Side-chain swaps in a minibinder against a helix-turn-helix regulator

The target is a helix-turn-helix transcriptional regulator from Nocardiaceae, possibly just one domain of it. Its site spans a helical face and the neighboring strands and loops. Structures and outcomes here are all computed, so every effect on binding is a prediction rather than a measurement.

Target: MATRTKKNRPPTRRKEVWMRVKDGGQIRRWRKQKHFSQRELAYLVRRTQSTIYLIETGKLTSITEDLGVAIAARLDVPWEDLFDAHEVEFMPAVAHAARSKSQPISA

Starting binder, 66 residues: QNIFFAFLSKREAEYILRIIQYLLESGALSPSEARFADTAIDILASYMRENGMLNDDDDDDDDDDQ

Structure prediction before any mutation:
């Protein structure tokens, strides 16, 4: 971890990461192998059962990194097996001026 | 059944869900706003379930009909 000695530079630009669900059916399969109901998995990741249903049925495919990582952790599966991470760089002009255009990150 | 005034159709609810996802994908959301998007999705999903739009067959397990 770098020491946080000064903040004269612009605030750390947030490279926001969102995750694409590769296949909700695989998430359902892993959940059943762990003997979790949708309600139990939702509780474990601090979401609602309805959100898990939307993920598993393909109606919700773009989720936050935090949710994707939490689901994978509870299913004991590397997150890379379940999700594709996409980095989005929407930053103030200072960050844009320092570099060329970025591409989404695919797993 | 309380669908008198702020009625959303299933299609409209699904559009809102898609809009939230587009905002997430676009990088338009700060970290705080992205966490709010999580909350908004949970609220919307619960609304859809309460109004029969999910046809939630999986109260405990989505395939346990036996």
């Amino acid at each position: 971890m770098a020491t946080r000695t000064k903040k004269n530079r612009p605030p750390t630009r947030r490279k926001e990461v969102w995750m694409r669900v590769k296949d909700g059916g695989q998430i359902r399969r892993w959940r059943k192998q762990k003997h979790f109901s949708q309600r139990e998995l939702a509780y474990l990741v601090r979401r609602t059962q309805s959100t898990i249903y939307l993920i598993e049925t393909g109606k919700l495919t773009s989720i936050t990194e935090d949710l994707g990582v939490a689901i994978a952790a509870r299913l004991d599966v590397p997150w890379e097996d379940l999700f594709d991470a996409h980095e989005v760089e929407f930053m103030p002009a200072v960050a844009h001026a320092a570099r060329s255009k970025s591409q989404p990150i695919s797993a | 059944q309380n669908i008198f005034f702020a009625f959303l159709s299933k299609r409209e609810a699904e559009y809102i869900l898609r809009i939230i996802q587009y905002l997430l994908e676009s990088g338009a959301l700060s970290p705080s706003e992205a966490r709010f998007a999580d909350t908004a999705i949970d609220i919307l999903a619960s609304y859809m379930r309460e109004n029969g739009m999910l046809n939630d067959d999986d109260d405990d397990d989505d395939d346990d009909d036996q």

The binder starts with helix 1 against target Trp18 and Ser62, helix 2 across target Arg47 to Leu54, and an acidic tail near target Arg31 and Lys32. Every swap is in the binder, and each design is built on and compared with the baseline, the best design so far.

If the binder takes on Leu24→Gln + Asp38→Glu + Leu54→Ile + Asp60→Phe, its predicted engagement is badly impaired. The pose shifts: Gln24 loses leucine's packing on target Ile63 and Thr64, Glu38 lacks the salt bridge to target Arg47, and Ile54 drops a backbone hydrogen bond to target Tyr53.

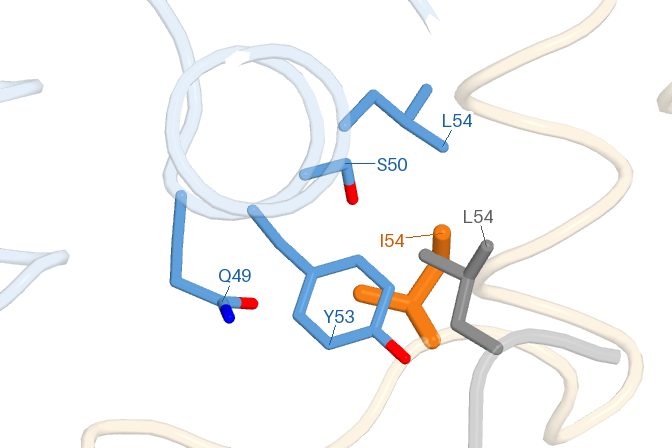
Leu54→Ile near target Ser50, Tyr53 and Leu54, with the old side chain gray, the new one orange and target residues blue. These views use one predicted model apiece and draw its polar contacts as dashes; a bond that most other predictions lack is treated as absent in the text.

Glu14→Arg + Ser30→Asp + Ala34→Glu + Ala45→Asp is expected to come out far behind the baseline. No reliable pose emerges. Ala45 sat against target Ser50 and Leu54, where a larger, charged group plausibly fits poorly.

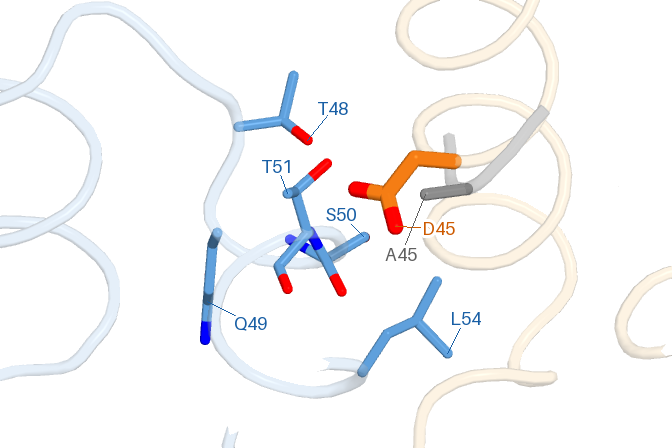
Ala45→Asp laid onto the earlier pose, near target Ser50, Thr51 and Leu54.

Leu24→Ile + Glu25→Arg + Asp38→Glu + Ser46→Glu yields a binder predicted to grip more firmly, and this becomes the baseline. Arg25 gives up the salt bridge to target Arg20 but keeps target Trp18 and Ser62, while Ile24 packs only on that tryptophan. This time Glu38 holds the target Arg47 salt bridge and adds a backbone hydrogen bond, and Glu46 gains a hydrogen bond to target Ser50. The added polar contacts on helix 2 may explain the gain.

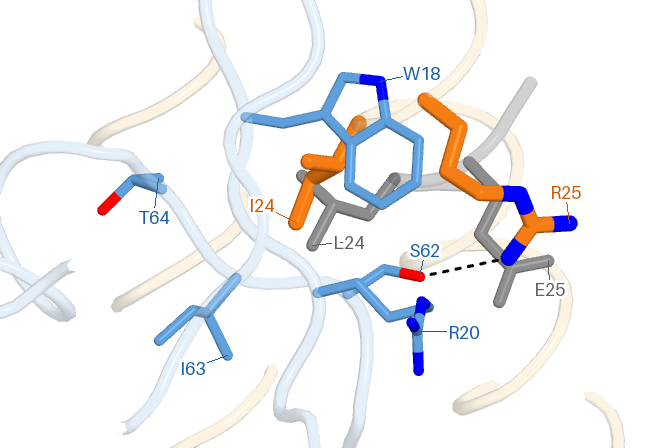
Glu25→Arg + Leu24→Ile near target Trp18, Arg20 and Ser62.

With Ala28→Leu + Asp42→Leu + Asp60→Asn + Asp61→Gly, modelled engagement weakens. Asp42 paired with target Arg47 and hydrogen-bonded to target Thr51, and leucine can do neither. The pose moves, and Arg25 slips off target Trp18 and Ser62.

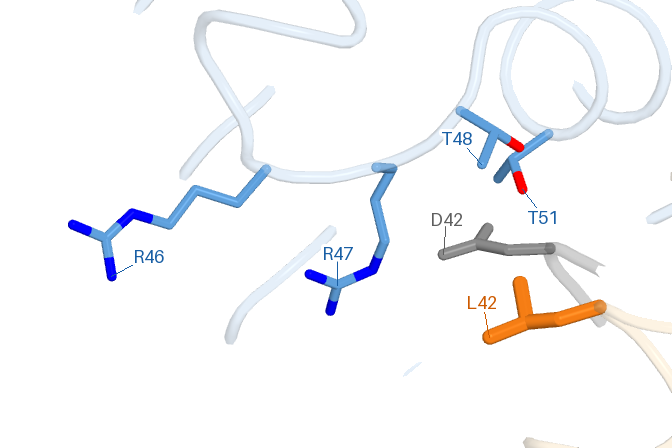
Asp42→Leu near target Arg47, Thr48 and Thr51.

If Arg18→Ile + Glu38→Ala + Asp56→Asn + Asp63→Asn is tested, it is predicted to fall far behind. Ala38 cannot replace glutamate's bonds to target Arg47 and Thr64, and packs on target Trp18 in a shifted pose. Neutral Asn63 also forfeits a salt bridge to target Lys32.

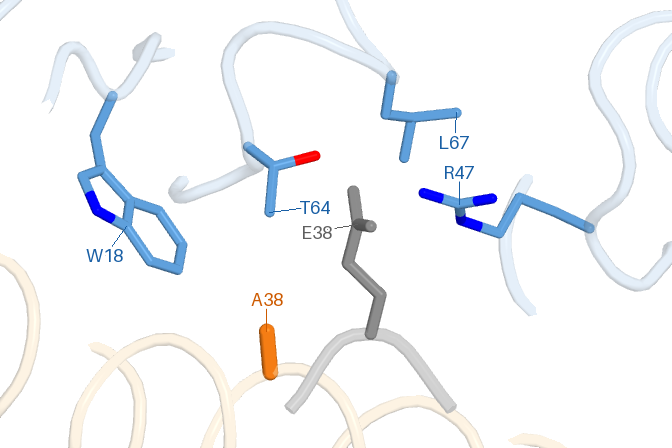
Glu38→Ala near target Trp18, Arg47 and Thr64.

Pro31→Asn + Glu38→Phe + Asp42→Asn + Asp59→Tyr gives a looser predicted grip. The binder shifts, with Phe38 packing on target Trp18, Ile63 and Thr64, and Tyr59 on target Gln49 and Tyr53. That apparently cannot make up for removing both acids that paired with target Arg47.

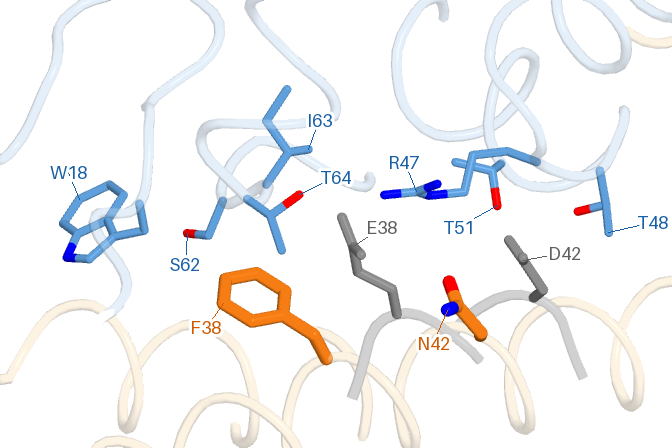
Glu38→Phe + Asp42→Asn near target Trp18, Arg47, Thr51 and Thr64.

If the binder takes on Arg25→Lys + Ser30→Gly + Ala45→Val + Asp58→Ile, predicted engagement drops sharply. The complex has no dependable pose. Lysine lacks the flat guanidinium that may suit target Trp18, and branched valine may crowd target Ser50 and Leu54, but neither effect is isolated.

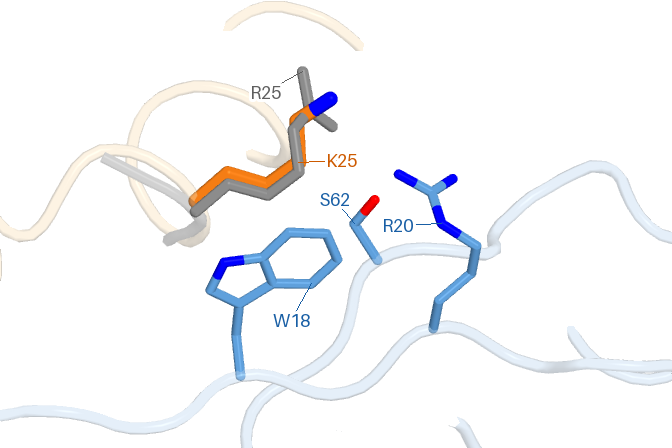
Arg25→Lys near target Trp18, Arg20 and Ser62.

Leu17→Phe + Arg18→Tyr + Arg25→Phe + Asp56→His is computed to land far behind the baseline. Its placement is again uncertain. Helix 1 gains bulky rings, and a phenylalanine side chain cannot supply Arg25's hydrogen bond to target Ser62.

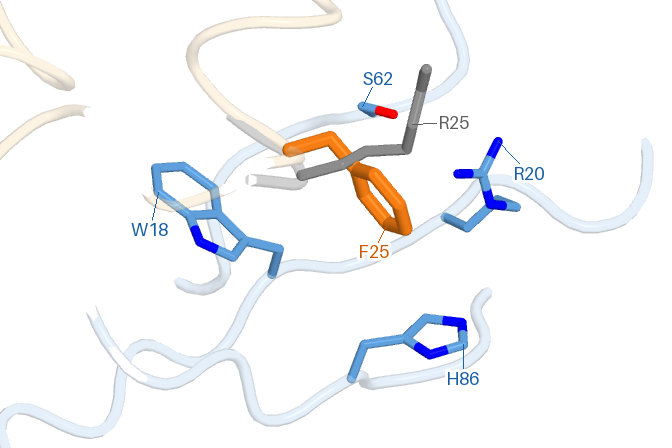
Arg25→Phe near target Trp18, Ser62 and His86.

Pro31→Arg + Ala34→Leu + Asp57→Phe + Asp61→Gly yields a firmer predicted grip and becomes the baseline. Where Asp57 had no lasting contact, Phe57 lies on target Gln49, Ser50 and Tyr53. Flexible Gly61 makes a backbone hydrogen bond with target Gln38. These tail contacts look like the gain, since Leu34 only grazes the target and Arg31 sits near the like charge of target Arg14.

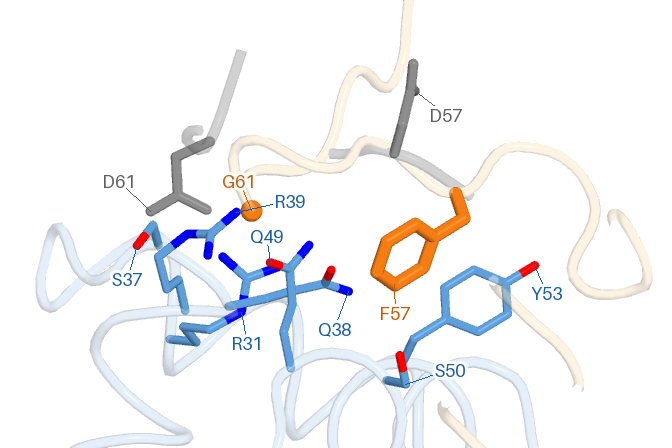
Asp57→Phe + Asp61→Gly near target Gln38, Gln49, Ser50 and Tyr53.

With Leu29→His + Arg31→Leu + Phe57→Tyr + Asp58→Glu, predicted engagement is impaired. Leu31 removes the close positive charge, but the pose changes. Tyr57 keeps target Tyr53 while leaving target Gln49 and Ser50, and Glu58 loses the backbone hydrogen bond to that glutamine. Even conservative swaps seem able to unseat the tail.

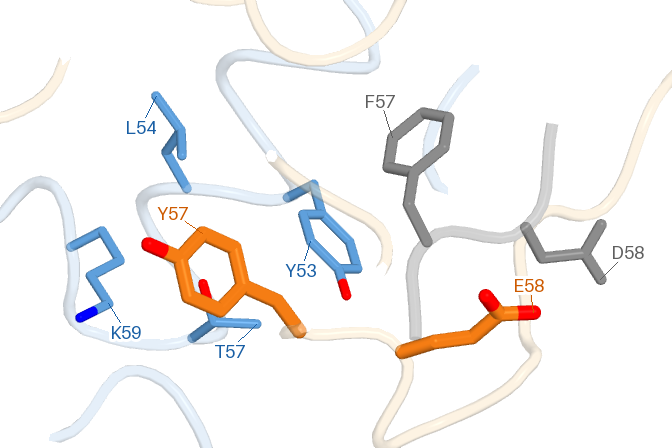
Phe57→Tyr + Asp58→Glu near target Tyr53, Leu54 and Lys59, with the old binder laid onto the new pose.

If Tyr22→Ala + Asp56→Gly + Asp59→Pro + Asp60→Asn is tested, it is expected to come out about level, so the baseline stays. Pro59 gives up the salt bridge to target Arg39 but retains the backbone hydrogen bond. The other swapped residues had little or no contact to lose.

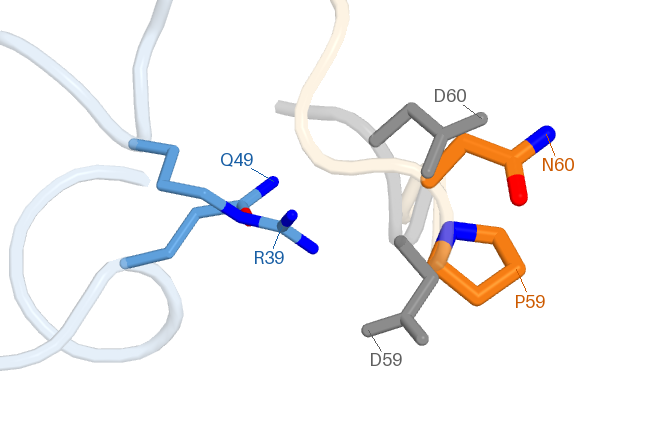
Asp59→Pro + Asp60→Asn near target Arg39 and Gln49.

Leu34→Lys + Glu46→Asp + Arg49→Ile + Leu54→Tyr yields a binder predicted to grip about as firmly, and is not carried forward. Lys34 pairs with target Glu16, Asp46 still bonds to target Ser50, and Ile49 and Tyr54 add packing around target Tyr53. Lost contacts with target Phe90, Met91 and the Lys59 backbone may cancel those gains.

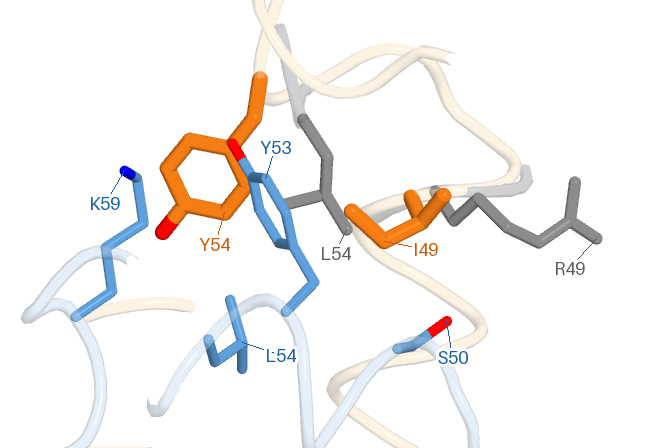
Leu54→Tyr + Arg49→Ile near target Ser50, Tyr53, Leu54 and Lys59.

If the binder takes on Gln21→Asn + Ser26→Thr + Arg49→His + Phe57→Thr, modelled engagement suffers heavily. Gln21 bonded to the backbone of target Lys59, Thr61 and Ser62, whereas the shorter Asn21 reaches only the serine. Thr57 also gives up the ring's broad packing and just brushes target Tyr53.

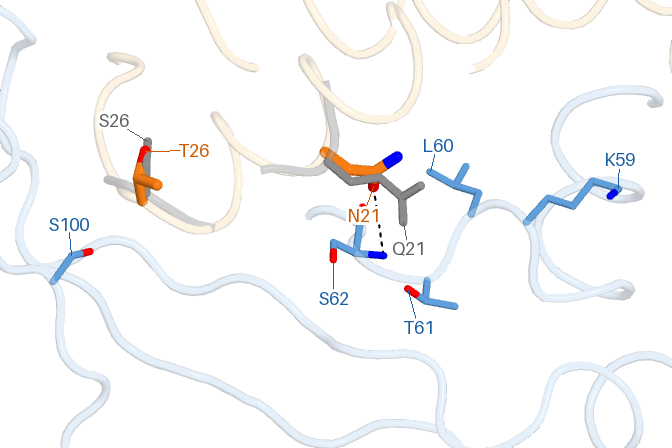
Gln21→Asn + Ser26→Thr, with target Lys59, Leu60, Thr61 and Ser62.

Ala28→Asn + Leu54→Ile + Asp59→Pro + Asp63→Asn is predicted to trail the baseline. Asn28 loses a backbone hydrogen bond with target Ala93, and the tail releases target Arg28, Lys32 and Arg39. Pro59 was tolerated earlier, so the other swaps or the combined loss of charge pairs are likelier causes.

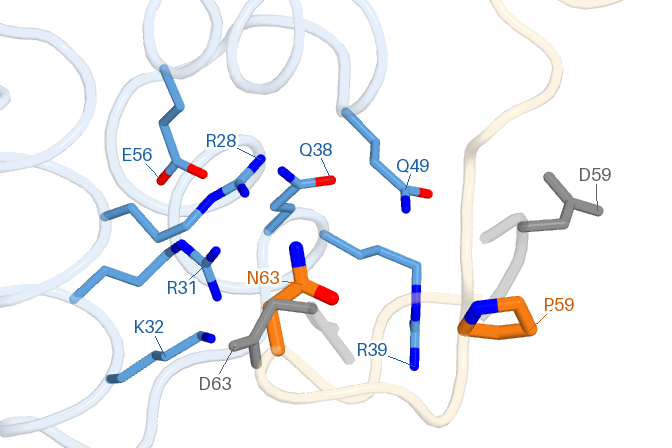
Asp63→Asn + Asp59→Pro near target Arg28, Lys32 and Arg39.

Leu17→Phe + Leu29→Asn + Ile41→Tyr + Arg49→Lys gives a much weaker predicted grip. Both rings gain packing, Phe17 on target Leu54 and Leu60, and Tyr41 on target Thr51 and Leu67. However, the pose shifts and Ala45 leaves target Leu54, suggesting that the extra bulk displaces the helices.

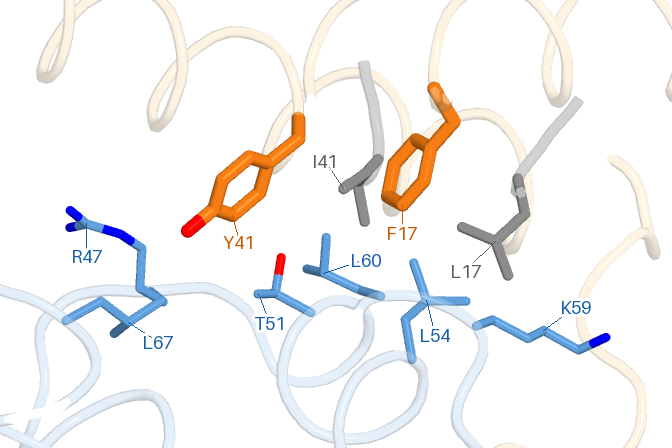
Ile41→Tyr + Leu17→Phe near target Thr51, Leu54, Leu60 and Leu67.

With Leu17→Phe + Gln21→Glu + Ile24→Val + Asp63→Asn, computed engagement falls. Glu21 keeps the backbone of target Thr61 and Ser62 but loses target Lys59, perhaps because a carboxylate cannot donate a hydrogen bond as an amide does. Asn63 again lets go of target Arg28 and Lys32.

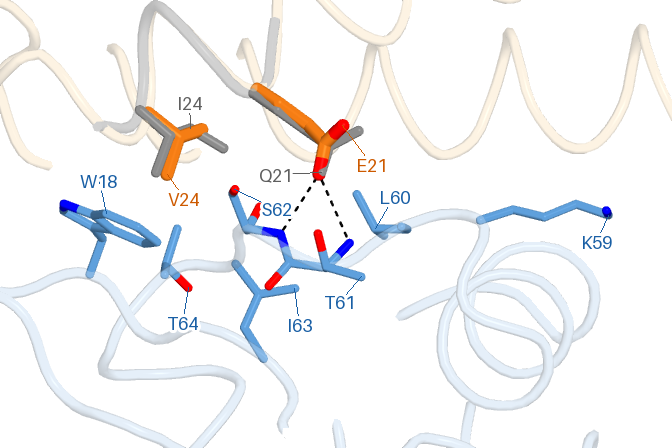
Gln21→Glu + Ile24→Val near target Trp18, Lys59, Thr61 and Ser62.

If Ser26→Thr + Glu38→Leu + Ala45→Phe + Phe57→Tyr is tested, it is expected to come out far behind. No convincing pose forms. Leu38 has no charge to offer target Arg47, and Phe45 puts a ring where a methyl group met target Ser50 and Leu54. Either could be responsible.

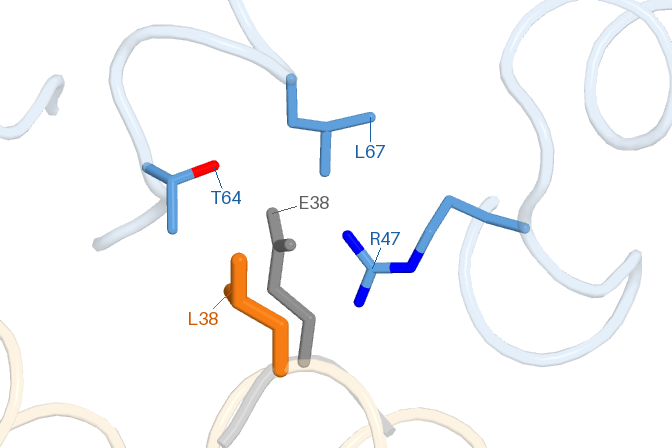
Glu38→Leu laid onto the earlier pose, near target Arg47, Thr64 and Leu67.

Arg25→Gln + Ala28→Asp + Asp56→Tyr + Asp62→Asn yields a far looser predicted grip. Gln25 preserves the contacts with target Trp18 and Ser62, so the visible damage lies elsewhere. Asp28 loses the backbone bond with target Ala93, and Tyr56 settles on target Gln49 while Phe57 comes off it and target Ser50.

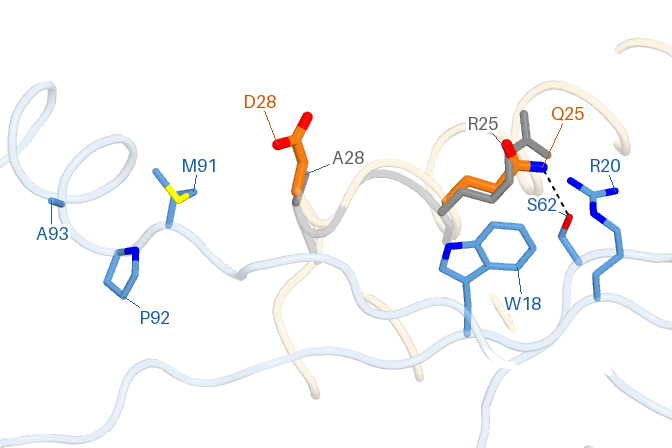
Arg25→Gln + Ala28→Asp near target Trp18, Ser62 and Ala93.

If the binder takes on Leu17→Trp + Arg25→Trp + Ile41→Thr + Glu46→Thr, predicted engagement is severely impaired. With no trustworthy pose, contacts cannot settle why. The tryptophans may crowd helix 1, while the short threonines may miss target Leu60 and Ser50.

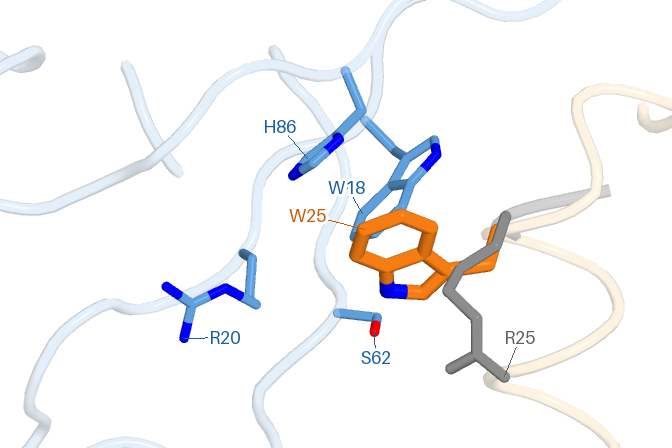
Arg25→Trp laid onto the earlier pose, near target Trp18, Ser62 and His86.

The best design overall carries Leu24→Ile + Glu25→Arg + Asp38→Glu + Ser46→Glu, followed by Pro31→Arg + Ala34→Leu + Asp57→Phe + Asp61→Gly. It is predicted to bind better than the start, with a confidently modelled interface.

Final binder: QNIFFAFLSKREAEYILRIIQYLIRSGALSRSELRFAETAIDILAEYMRENGMLNDFDDDGDDDDQ

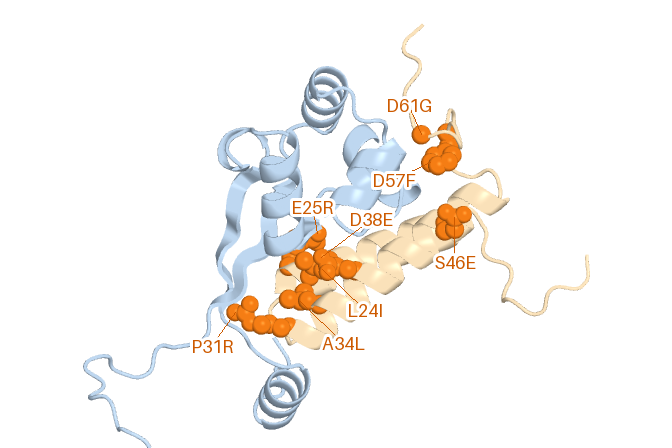
The final complex, with the target pale blue, the binder pale orange and side chains that differ from the start as orange spheres.

Because the swaps came in groups, what this target wants from each position remains an inference. On binder helix 2, the predictions favor acids at 38 and 42 around target Arg47, isoleucine at 41 against target Leu60, a small alanine at 45, and an acid at 46 bonding to target Ser50. On helix 1, they favor glutamine at 21 to reach the target backbone from Lys59 to Ser62, and arginine at 25 to lie on target Trp18 and bond to target Ser62.

In the binder's loop and tail, they favor alanine at 28 beside target Ala93, phenylalanine at 57 over target Gln49, Ser50 and Tyr53, and aspartate at 63 for target Lys32. Glycine at 61 accompanies that phenylalanine in the best design, but also appears in a weaker one without it.

The predictions argue against neutralizing binder 38, 42 or 63, enlarging 28 or 45, shortening 21, or putting aromatic rings at 17, 25 or 41. Extra packing tends not to pay when it comes with a shifted pose and lost polar contacts.